Scientist: How does a binder grip a site made mostly of loops, where acidic side chains and exposed backbone call for polar partners, while tyrosines, prolines and cysteines offer surfaces to pack against? The target is a putative small heat shock protein from Archaea, and the binder is a nanobody.

The target sequence is: MADVLRLSPAICAYPDDAYENLKIEVVLPGVEKKDISFKVVEDGFYIRATKEGVEYADSYAVCCPISPEKATATYSNGVLKVTVPYQQPFEKAVDVKID

The starting nanobody is: QVQLVESGGGLVQAGGSLRLSCAASGSIDNIVVAGWYRQAPGKQRELVATIRSDGRTAYADSVKGRFTISRDNAKNTVYLQMNSLKPEDTAVYYCRHVKLDRGWLIYYWGQGTQVTVSS

In silico complex, binder last:
């Protein structure tokens, strides 16, 4: 049984110029798109990706709530690029009737 | 709560210049970015320029080289210097601040100031 080298990938996570979207870049040299698992929740994200003899994995907490359902991603040249809008206060708020 | 008041708009001939001001009051701690947007009649509001708390600036391609965003922290005021104005710069210009408050990015908008560039 060959051992799998477990690595943390290089990750940059930063707001865009207007602080409207979180921009995420994950460097995954030699990884095929089908072998990438990227998951977003409201306060962070998780990456897992594999190639021969290597497993990339990491998790990342973000400062400010994001909208996972609005995330978009592309992968090319070994770089996963994800854009996730930040949530606005009251985005899912409901006025509560007071009796 | 941040309150923003724009001034400096008006009517100007093509090729002319205007300087917009956005004075901020209230709780101004933790403003991570200030910016200018514009909205021409019948168009969506578009980003014009931003200035981050560390001084980094960014501009829409349509205004690069003609517009300059700056900030005077002592006066809590953000400026947009608009040179070489064109009729297509005609719009209502809005100031926006983004505050980081207890883990939330909160947007504050000014009321807008009209800029009209005549040919």
């Amino acid at each position: 049984m060959a051992d799998v080298l477990r690595l943390s990938p290089a990750i940059c996570a930063y707001p865009d110029d207007a602080y409207e979207n979180l921009k995420i870049e994950v460097v995954l040299p030699g990884v095929e798109k089908k072998d990438i698992s990227f998951k977003v929740v409201e306060d962070g994200f998780y990456i897992r990706a594999t190639k021969e003899g290597v497993e990339y994995a990491d998790s990342y907490a973000v400062c400010c709530p994001i909208s996972p359902e609005k995330a978009t991603a592309t992968y090319s040249n070994g770089v996963l690029k994800v854009t996730v809008p930040y949530q606005q206060p009251f985005e899912k708020a409901v006025d509560v009737k007071i009796d | 709560q941040v309150q923003l008041v724009e001034s400096g708009g008006g009517l100007v001939q093509a090729g002319g210049s205007l300087r917009l001001s956005c004075a901020a009051s209230g709780s101004i701690d933790n403003i991570v970015v200030a910016g200018w947007y514009r909205q021409a009649p019948g168009k969506q509001r578009e980003l014009v320029a931003t200035i981050r708390s560390d001084g980094r600036t960014a501009y829409a391609d349509s205004v690069k080289g003609r517009f300059t965003i700056s900030r005077d922290n002592a006066k809590n005021t953000v400026y947009l210097q608009m040179n070489s104005l064109k009729p297509e710069d005609t719009a209502v210009y809005y100031c926006r601040h983004v505050k980081l408050d207890r883990g939330w990015l909160i947007y504050y908008w000014g009321q807008g100031t009209q800029v009209t560039v005549s040919s």

Colleague: The structures and outcomes here are all computed predictions, with no binding measured. At the start, the binder's CDR1 and CDR2 loops and its framework meet the target loop from Asp17 to Glu20. CDR3 touches that loop too, and reaches target Cys64, Pro65 and Tyr86 through Pro89. Each design is compared with the parent sequence, meaning the best so far, and its edits carry forward only if it improves on that parent.

Scientist: In CDR1, take threonine in place of Ile28, which has no stable contact, and isoleucine in place of Val33, which rests against target Tyr19. Is that predicted to help or hurt?

Colleague: To hurt. Ile33 still meets target Tyr19, but binder Thr50 loses its contact with target Ala18. The extra carbon may shift the fit, although either edit could be responsible.

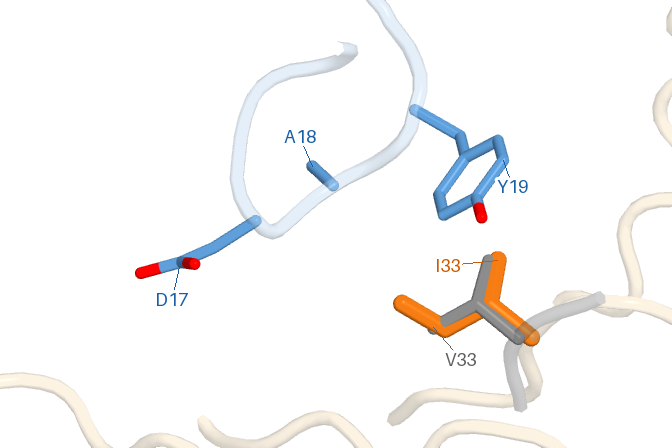
Isoleucine in place of binder Val33, with the old side chain gray, the new one orange, and target Asp17, Ala18 and Tyr19 blue. Throughout, dashed lines are the polar contacts of just the one model drawn; the description keeps to bonds found in a majority of the models.

Scientist: Consider leucine in place of Val32, another CDR1 contact with target Tyr19, and histidine in place of Trp104, which lies in CDR3 across target Pro65, Gln87, Gln88 and Pro89. Is the pair expected to enhance or reduce affinity?

Colleague: It is expected to reduce it greatly, and no reliable bound structure emerges. Histidine may cover the prolines less well than tryptophan's broad ring, but its effect cannot be separated from leucine's.

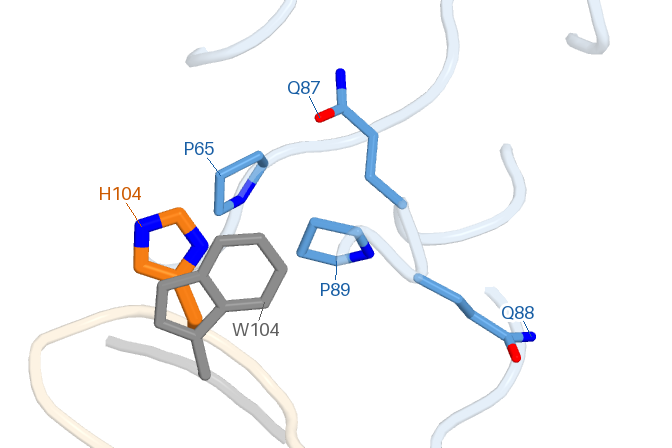
Histidine in place of binder Trp104, with target Pro65, Gln87, Gln88 and Pro89.

Scientist: Is tyrosine in place of Val33, alone, tolerated at that contact with target Tyr19?

Colleague: No, predicted affinity falls sharply, and the binder's placement becomes uncertain. There is probably too little room here for an aromatic ring.

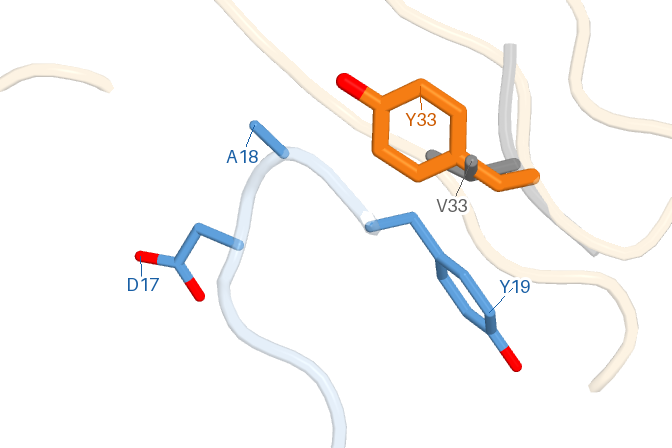
Tyrosine in place of binder Val33, with target Asp17, Ala18 and Tyr19.

Scientist: Gly103 in CDR3 only grazes target Cys63, Cys64 and Pro65. Is arginine in its place expected to increase affinity?

Colleague: No, essentially no change is expected, so glycine stays. Arg103 leans on target Pro65, but that contact may only just repay the cost of restraining a flexible side chain.

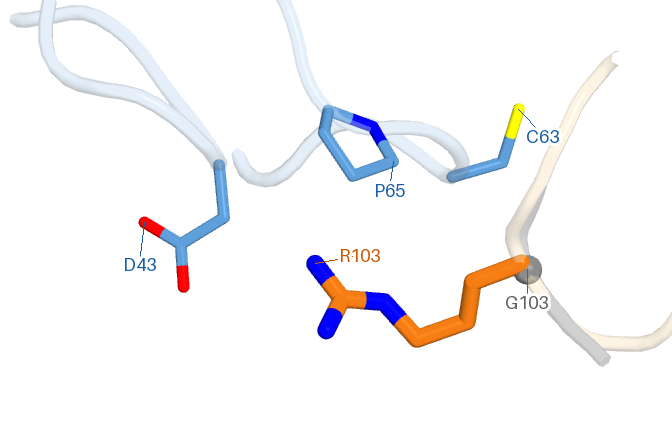
Arginine in place of binder Gly103, with target Asp43, Cys63 and Pro65.

Scientist: Now take glutamate in place of Gly103 and histidine in place of Tyr107, a CDR3 residue that hydrogen-bonds to the target's Tyr19 backbone and touches its Gln88. Does that help or hurt?

Colleague: It hurts in the prediction. Glu103 reaches target Pro65 and His107 hydrogen-bonds to target Gln88, but the bond to target Tyr19 goes, as does the salt bridge from binder Arg96 to target Glu20. Added negative charge may suit this acidic site poorly, though the contacts do not settle the cause.

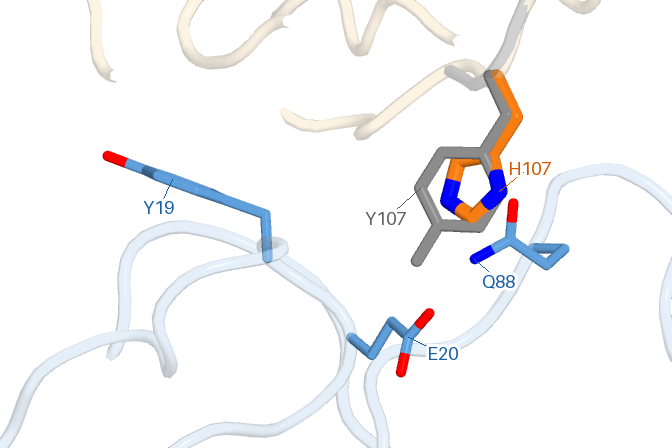
Histidine in place of binder Tyr107, with target Tyr19, Glu20 and Gln88.

Scientist: Leu105 in CDR3 nestles among target Tyr19, Cys64 and Tyr86. Should glutamine in its place, with threonine in place of Val33 beside target Tyr19, enhance or reduce affinity?

Colleague: A large reduction is expected, with no dependable picture of the complex. Both edits put polar groups at nonpolar contacts, where they may shed water without finding new partners.

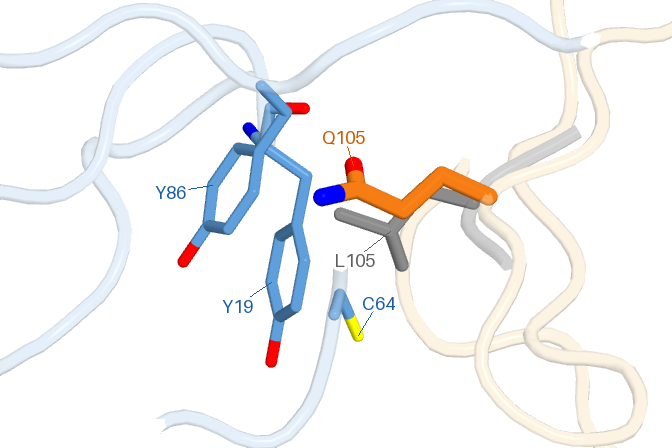
Glutamine in place of binder Leu105, overlaid on the parent's pose, with target Tyr19, Cys64 and Tyr86.

Scientist: What about phenylalanine in place of Leu105, in that same pocket, and leucine in place of Ile106, which touches target Pro89? Are they tolerated without loss of affinity?

Colleague: Yes, and predicted affinity even improves, so this becomes the parent sequence. Phe105 keeps leucine's contacts, adds target Cys63, and hydrogen-bonds through its backbone to target Gln88. Leu106 stays on target Pro89. The ring plausibly fills the pocket better, although both edits may contribute.

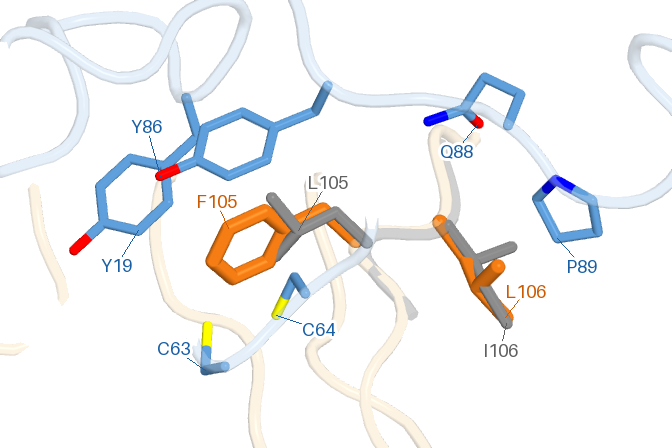
Phenylalanine and leucine in place of binder Leu105 and Ile106, with target Tyr19, Cys63, Cys64, Tyr86, Gln88 and Pro89.

Scientist: Binder Tyr107 now touches target Glu20 and Gln88 while bonding to the target's Tyr19 backbone. Is glycine in its place, with threonine in place of Leu106 on target Pro89, expected to increase affinity?

Colleague: No, it is expected to stay about level, and the parent stands. Thr106 still touches target Pro89, and the Gly107 backbone hydrogen-bonds to target Gln88. That bond may compensate for the missing side chain.

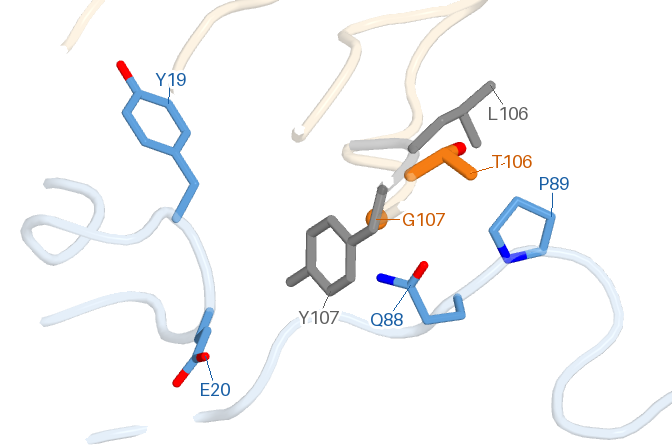
Threonine and glycine in place of binder Leu106 and Tyr107, with target Tyr19, Glu20, Gln88 and Pro89.

Scientist: Does it help or hurt to put tryptophan in place of both Val32, on target Tyr19, and Gly103, near target Cys63 through Pro65?

Colleague: It is predicted to hurt badly, leaving the binding arrangement unresolved. Either bulky ring could crowd the interface.

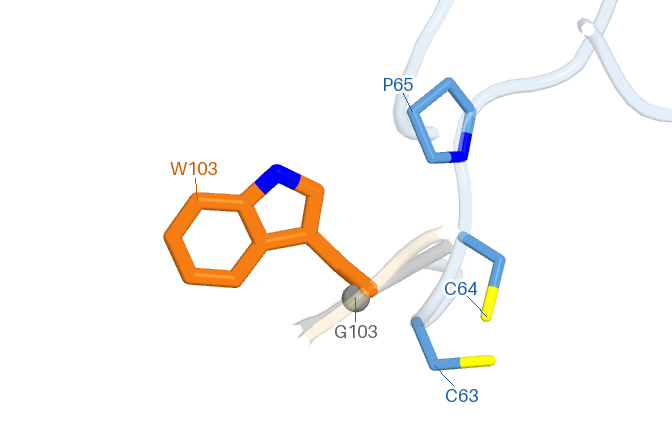
Tryptophan in place of binder Gly103, with target Cys63, Cys64 and Pro65.

Scientist: Take arginine in place of Val33, on target Tyr19, and glutamine in place of Phe105, among the target's tyrosines and cysteines. Is that expected to be affinity-enhancing or affinity-reducing?

Colleague: Strongly reducing, by the prediction, which cannot place the binder with confidence. Both edits probably spoil the nonpolar packing around target Tyr19.

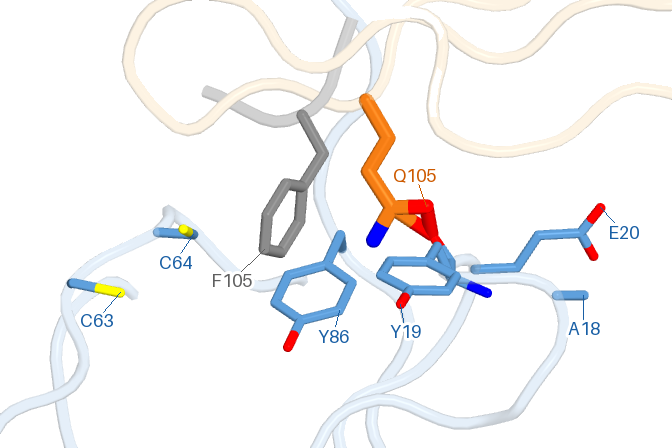
Glutamine in place of binder Phe105, with target Tyr19, Cys63, Cys64 and Tyr86 among the residues drawn.

Scientist: Is tyrosine in place of Phe105 tolerated in that pocket, together with valine in place of Leu106 on target Pro89?

Colleague: Yes, and modelled affinity rises, making this the parent sequence. Both positions keep their contacts, and binder Tyr107 gains a backbone hydrogen bond to target Gln88. The pair may seat CDR3 more favorably, but neither edit can take sole credit.

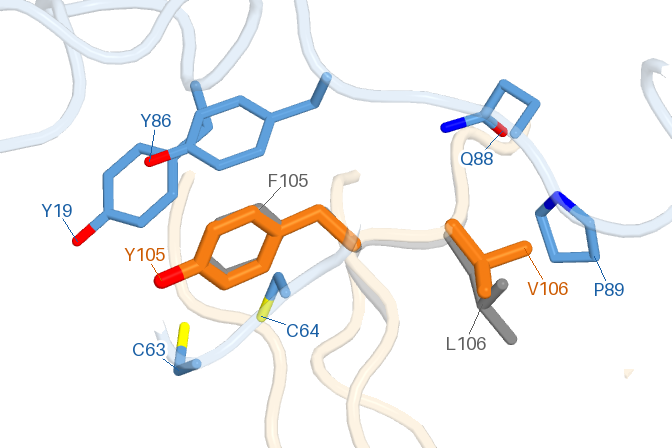
Tyrosine and valine in place of binder Phe105 and Leu106, with target Tyr19, Cys63, Cys64, Tyr86, Gln88 and Pro89.

Scientist: Consider serine in place of Asp54, a CDR2 residue with no lasting contact, and leucine in place of Tyr105 in the pocket. Is an increase in affinity expected?

Colleague: No, a large decrease is expected. Leu105 misses target Cys63, and target Gln88 loses its bonds to the binder backbone at 105 and 107, along with its contact with Trp104. Binder Val98 also leaves target Tyr19, while binder Arg52 gains a hydrogen bond to the target's Asp16 backbone. Removing the ring probably loosens CDR3, though serine may play a part.

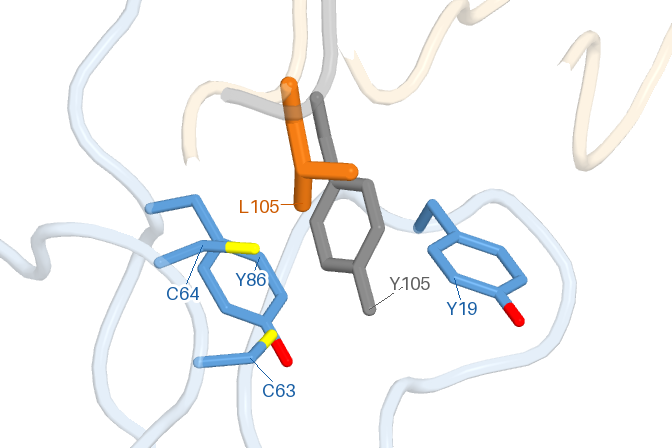
Leucine in place of binder Tyr105, with target Tyr19, Cys63, Cys64 and Tyr86.

Scientist: Arg96 in CDR3 hydrogen-bonds to the target's Ala18 backbone and pairs with its Glu20. Does tyrosine in its place, with serine in place of Val33 on target Tyr19, help or hurt?

Colleague: It hurts the predicted binding severely, and no trustworthy complex results. Tyrosine lacks arginine's charge and array of hydrogen-bond donors, while serine offers less packing surface than valine. Either could matter.

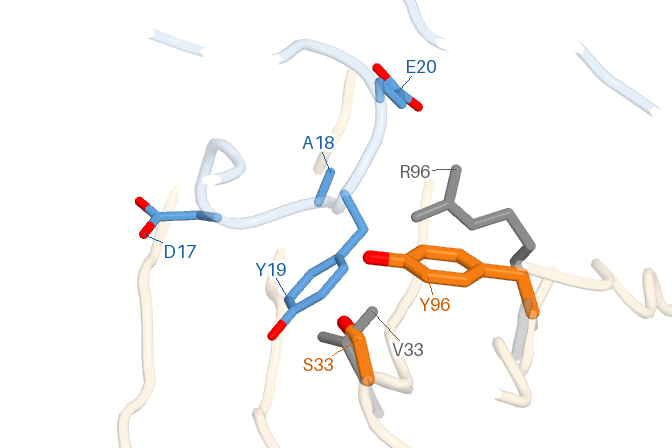
Tyrosine and serine in place of binder Arg96 and Val33, overlaid on the parent's pose, with target Asp17 through Glu20.

Scientist: And methionine in place of that same Arg96, with phenylalanine in place of Val98, a CDR3 contact with target Tyr19? Should those enhance or reduce affinity?

Colleague: They are expected to reduce it steeply, and the binder's position is again unclear. Methionine cannot donate arginine's side-chain hydrogen bonds, and phenylalanine may be too large beside target Tyr19.

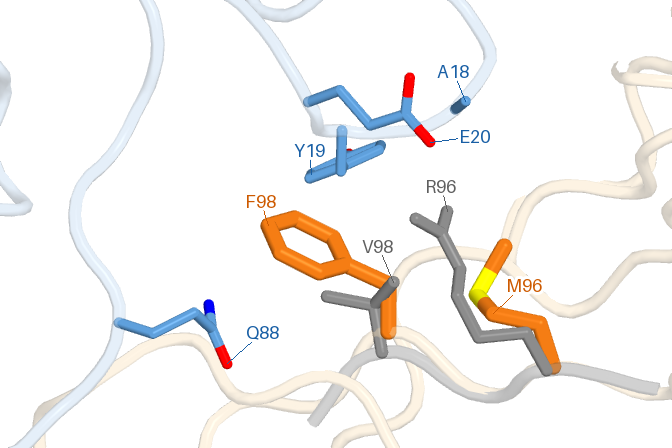
Methionine and phenylalanine in place of binder Arg96 and Val98, overlaid on the parent's pose, with target Ala18, Tyr19, Glu20 and Gln88.

Scientist: Is methionine in place of Val98 tolerated alongside threonine in place of Tyr105? Both old residues touch target Tyr19.

Colleague: No, much of the predicted affinity is lost, with no reliable contacts to inspect. Threonine probably underfills the pocket, while methionine may be too long for valine's space.

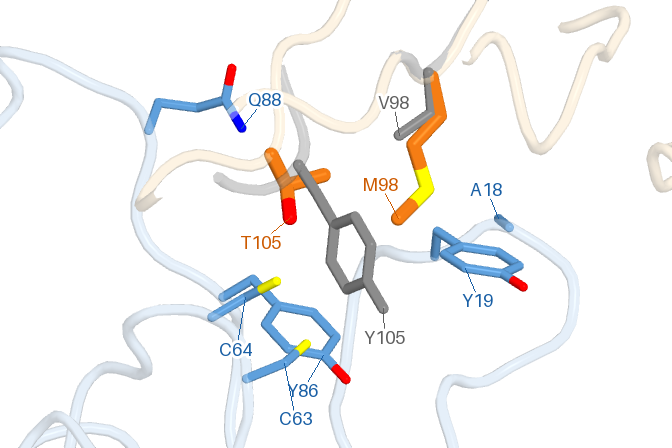
Methionine and threonine in place of binder Val98 and Tyr105, overlaid on the parent's pose, with target residues including Tyr19, Cys64 and Tyr86.

Scientist: Arg52 in CDR2 just brushes target Pro15 and Tyr19. Is lysine in its place, with glutamate in place of Val98 on target Tyr19, expected to increase affinity?

Colleague: No, a steep drop is expected, and the complex is poorly defined. Burying a carboxylate near target Glu20 could be costly, though the milder lysine edit cannot be ruled out.

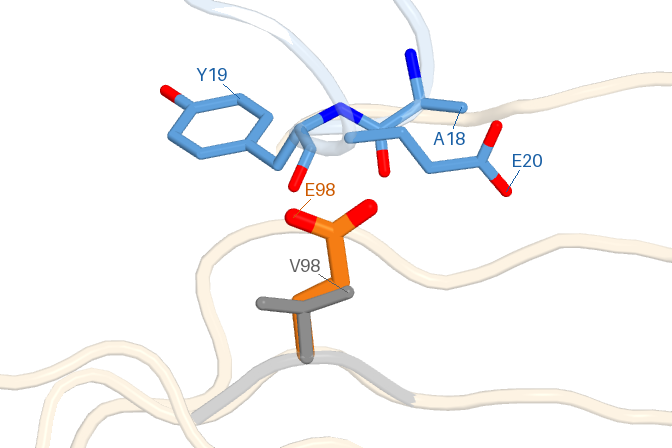
Glutamate in place of binder Val98, overlaid on the parent's pose, with target Ala18, Tyr19 and Glu20.

Scientist: Does histidine in place of Tyr105, alone, help or hurt among target Tyr19, Cys63, Cys64 and Tyr86?

Colleague: It is predicted to hurt greatly. His105 loses target Cys63 but keeps the other contacts, including the backbone bond to target Gln88. Aromaticity alone seems insufficient, since this pocket apparently prefers a larger, less polar ring.

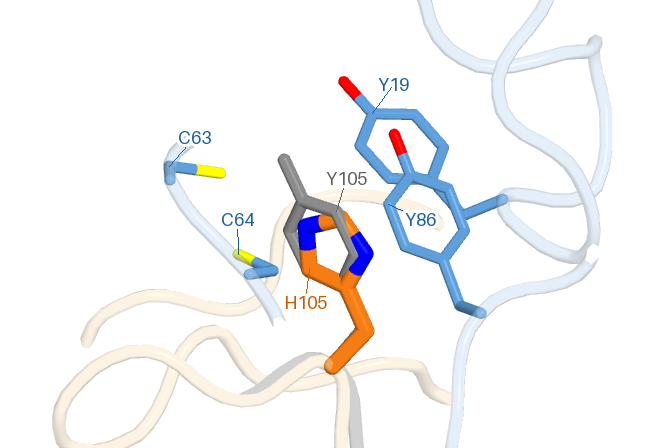
Histidine in place of binder Tyr105, with target Tyr19, Cys63, Cys64 and Tyr86.

Scientist: Binder Tyr107 lies against target Glu20 and Gln88, hydrogen-bonding to the latter and to the target's Tyr19 backbone. Is asparagine in its place expected to enhance or reduce affinity?

Colleague: It is expected to enhance it, and this becomes the parent sequence. Asn107 keeps the packing and backbone bond with target Gln88. Binder Arg96 takes over the bond to the target's Tyr19 backbone and gives up its salt bridge with target Glu20. The smaller residue may let arginine settle closer to the loop's backbone.

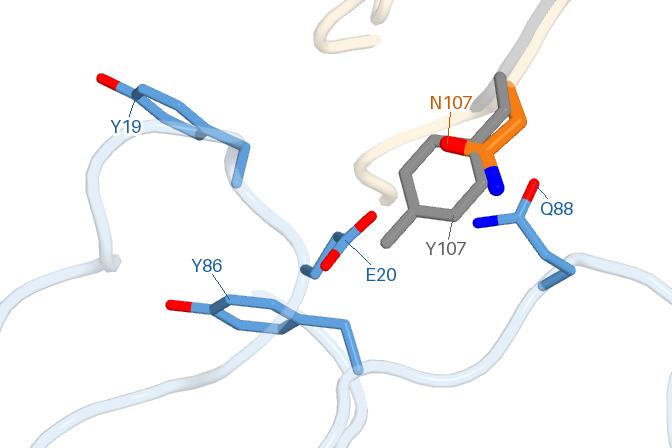
Asparagine in place of binder Tyr107, with target Tyr19, Glu20, Tyr86 and Gln88.

Scientist: Take isoleucine in place of Val98, on target Tyr19, and tyrosine in place of Asn107, on target Gln88. Are they tolerated without loss of affinity?

Colleague: No, computed affinity falls a long way. Both positions keep those contacts, but binder Arg96 returns to target Glu20 and releases the target's Tyr19 backbone. Tyrosine presumably undoes the previous gain, and the size of the drop suggests that isoleucine's bulk adds a cost.

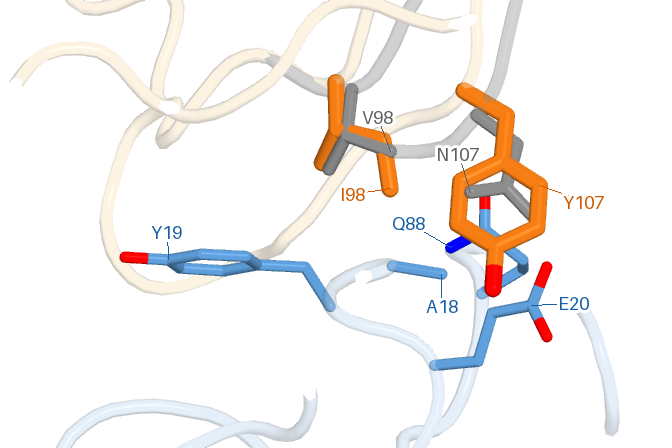
Isoleucine and tyrosine in place of binder Val98 and Asn107, with target Ala18, Tyr19, Glu20 and Gln88.

Scientist: Which design comes out best overall?

Colleague: The one with tyrosine in place of Leu105, valine in place of Ile106 and asparagine in place of Tyr107. It is predicted to be far better than the start, with a confidently modelled interface.

Its sequence is: QVQLVESGGGLVQAGGSLRLSCAASGSIDNIVVAGWYRQAPGKQRELVATIRSDGRTAYADSVKGRFTISRDNAKNTVYLQMNSLKPEDTAVYYCRHVKLDRGWYVNYWGQGTQVTVSS

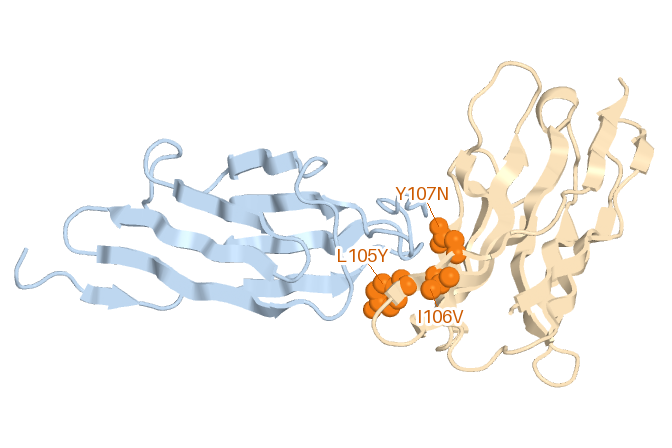
The whole final complex, with the target pale blue, the binder pale orange, and side chains that differ from the start as orange spheres.

Scientist: So what does this target want from a binder?

Colleague: The predictions favor compact, nonpolar side chains around target Tyr19, supplied by binder Val32, Val33 and Val98. At binder position 105 they favor a large aromatic ring, tyrosine or phenylalanine, spanning target Tyr19, Cys63, Cys64 and Tyr86. Beside it, Trp104 covers the target's prolines, and the seemingly more permissive position 106 touches target Pro89.

On the polar side, they favor bonds from the binder backbone at 105 and 107 to target Gln88, with asparagine at 107 and Arg96 holding the backbone of target Ala18 and Tyr19. That arginine's salt bridge appears dispensable. Binder Tyr37 still hydrogen-bonds to target Glu20, and binder Arg56 pairs with target Asp17, though no edit tests either.

The clearest things to avoid are tyrosine at binder position 33 and histidine at 105, each predicted to be very costly alone. Paired edits also argue, less conclusively, against bulk or polarity at the valines around target Tyr19, smaller residues at 105, and replacing Arg96 or Trp104.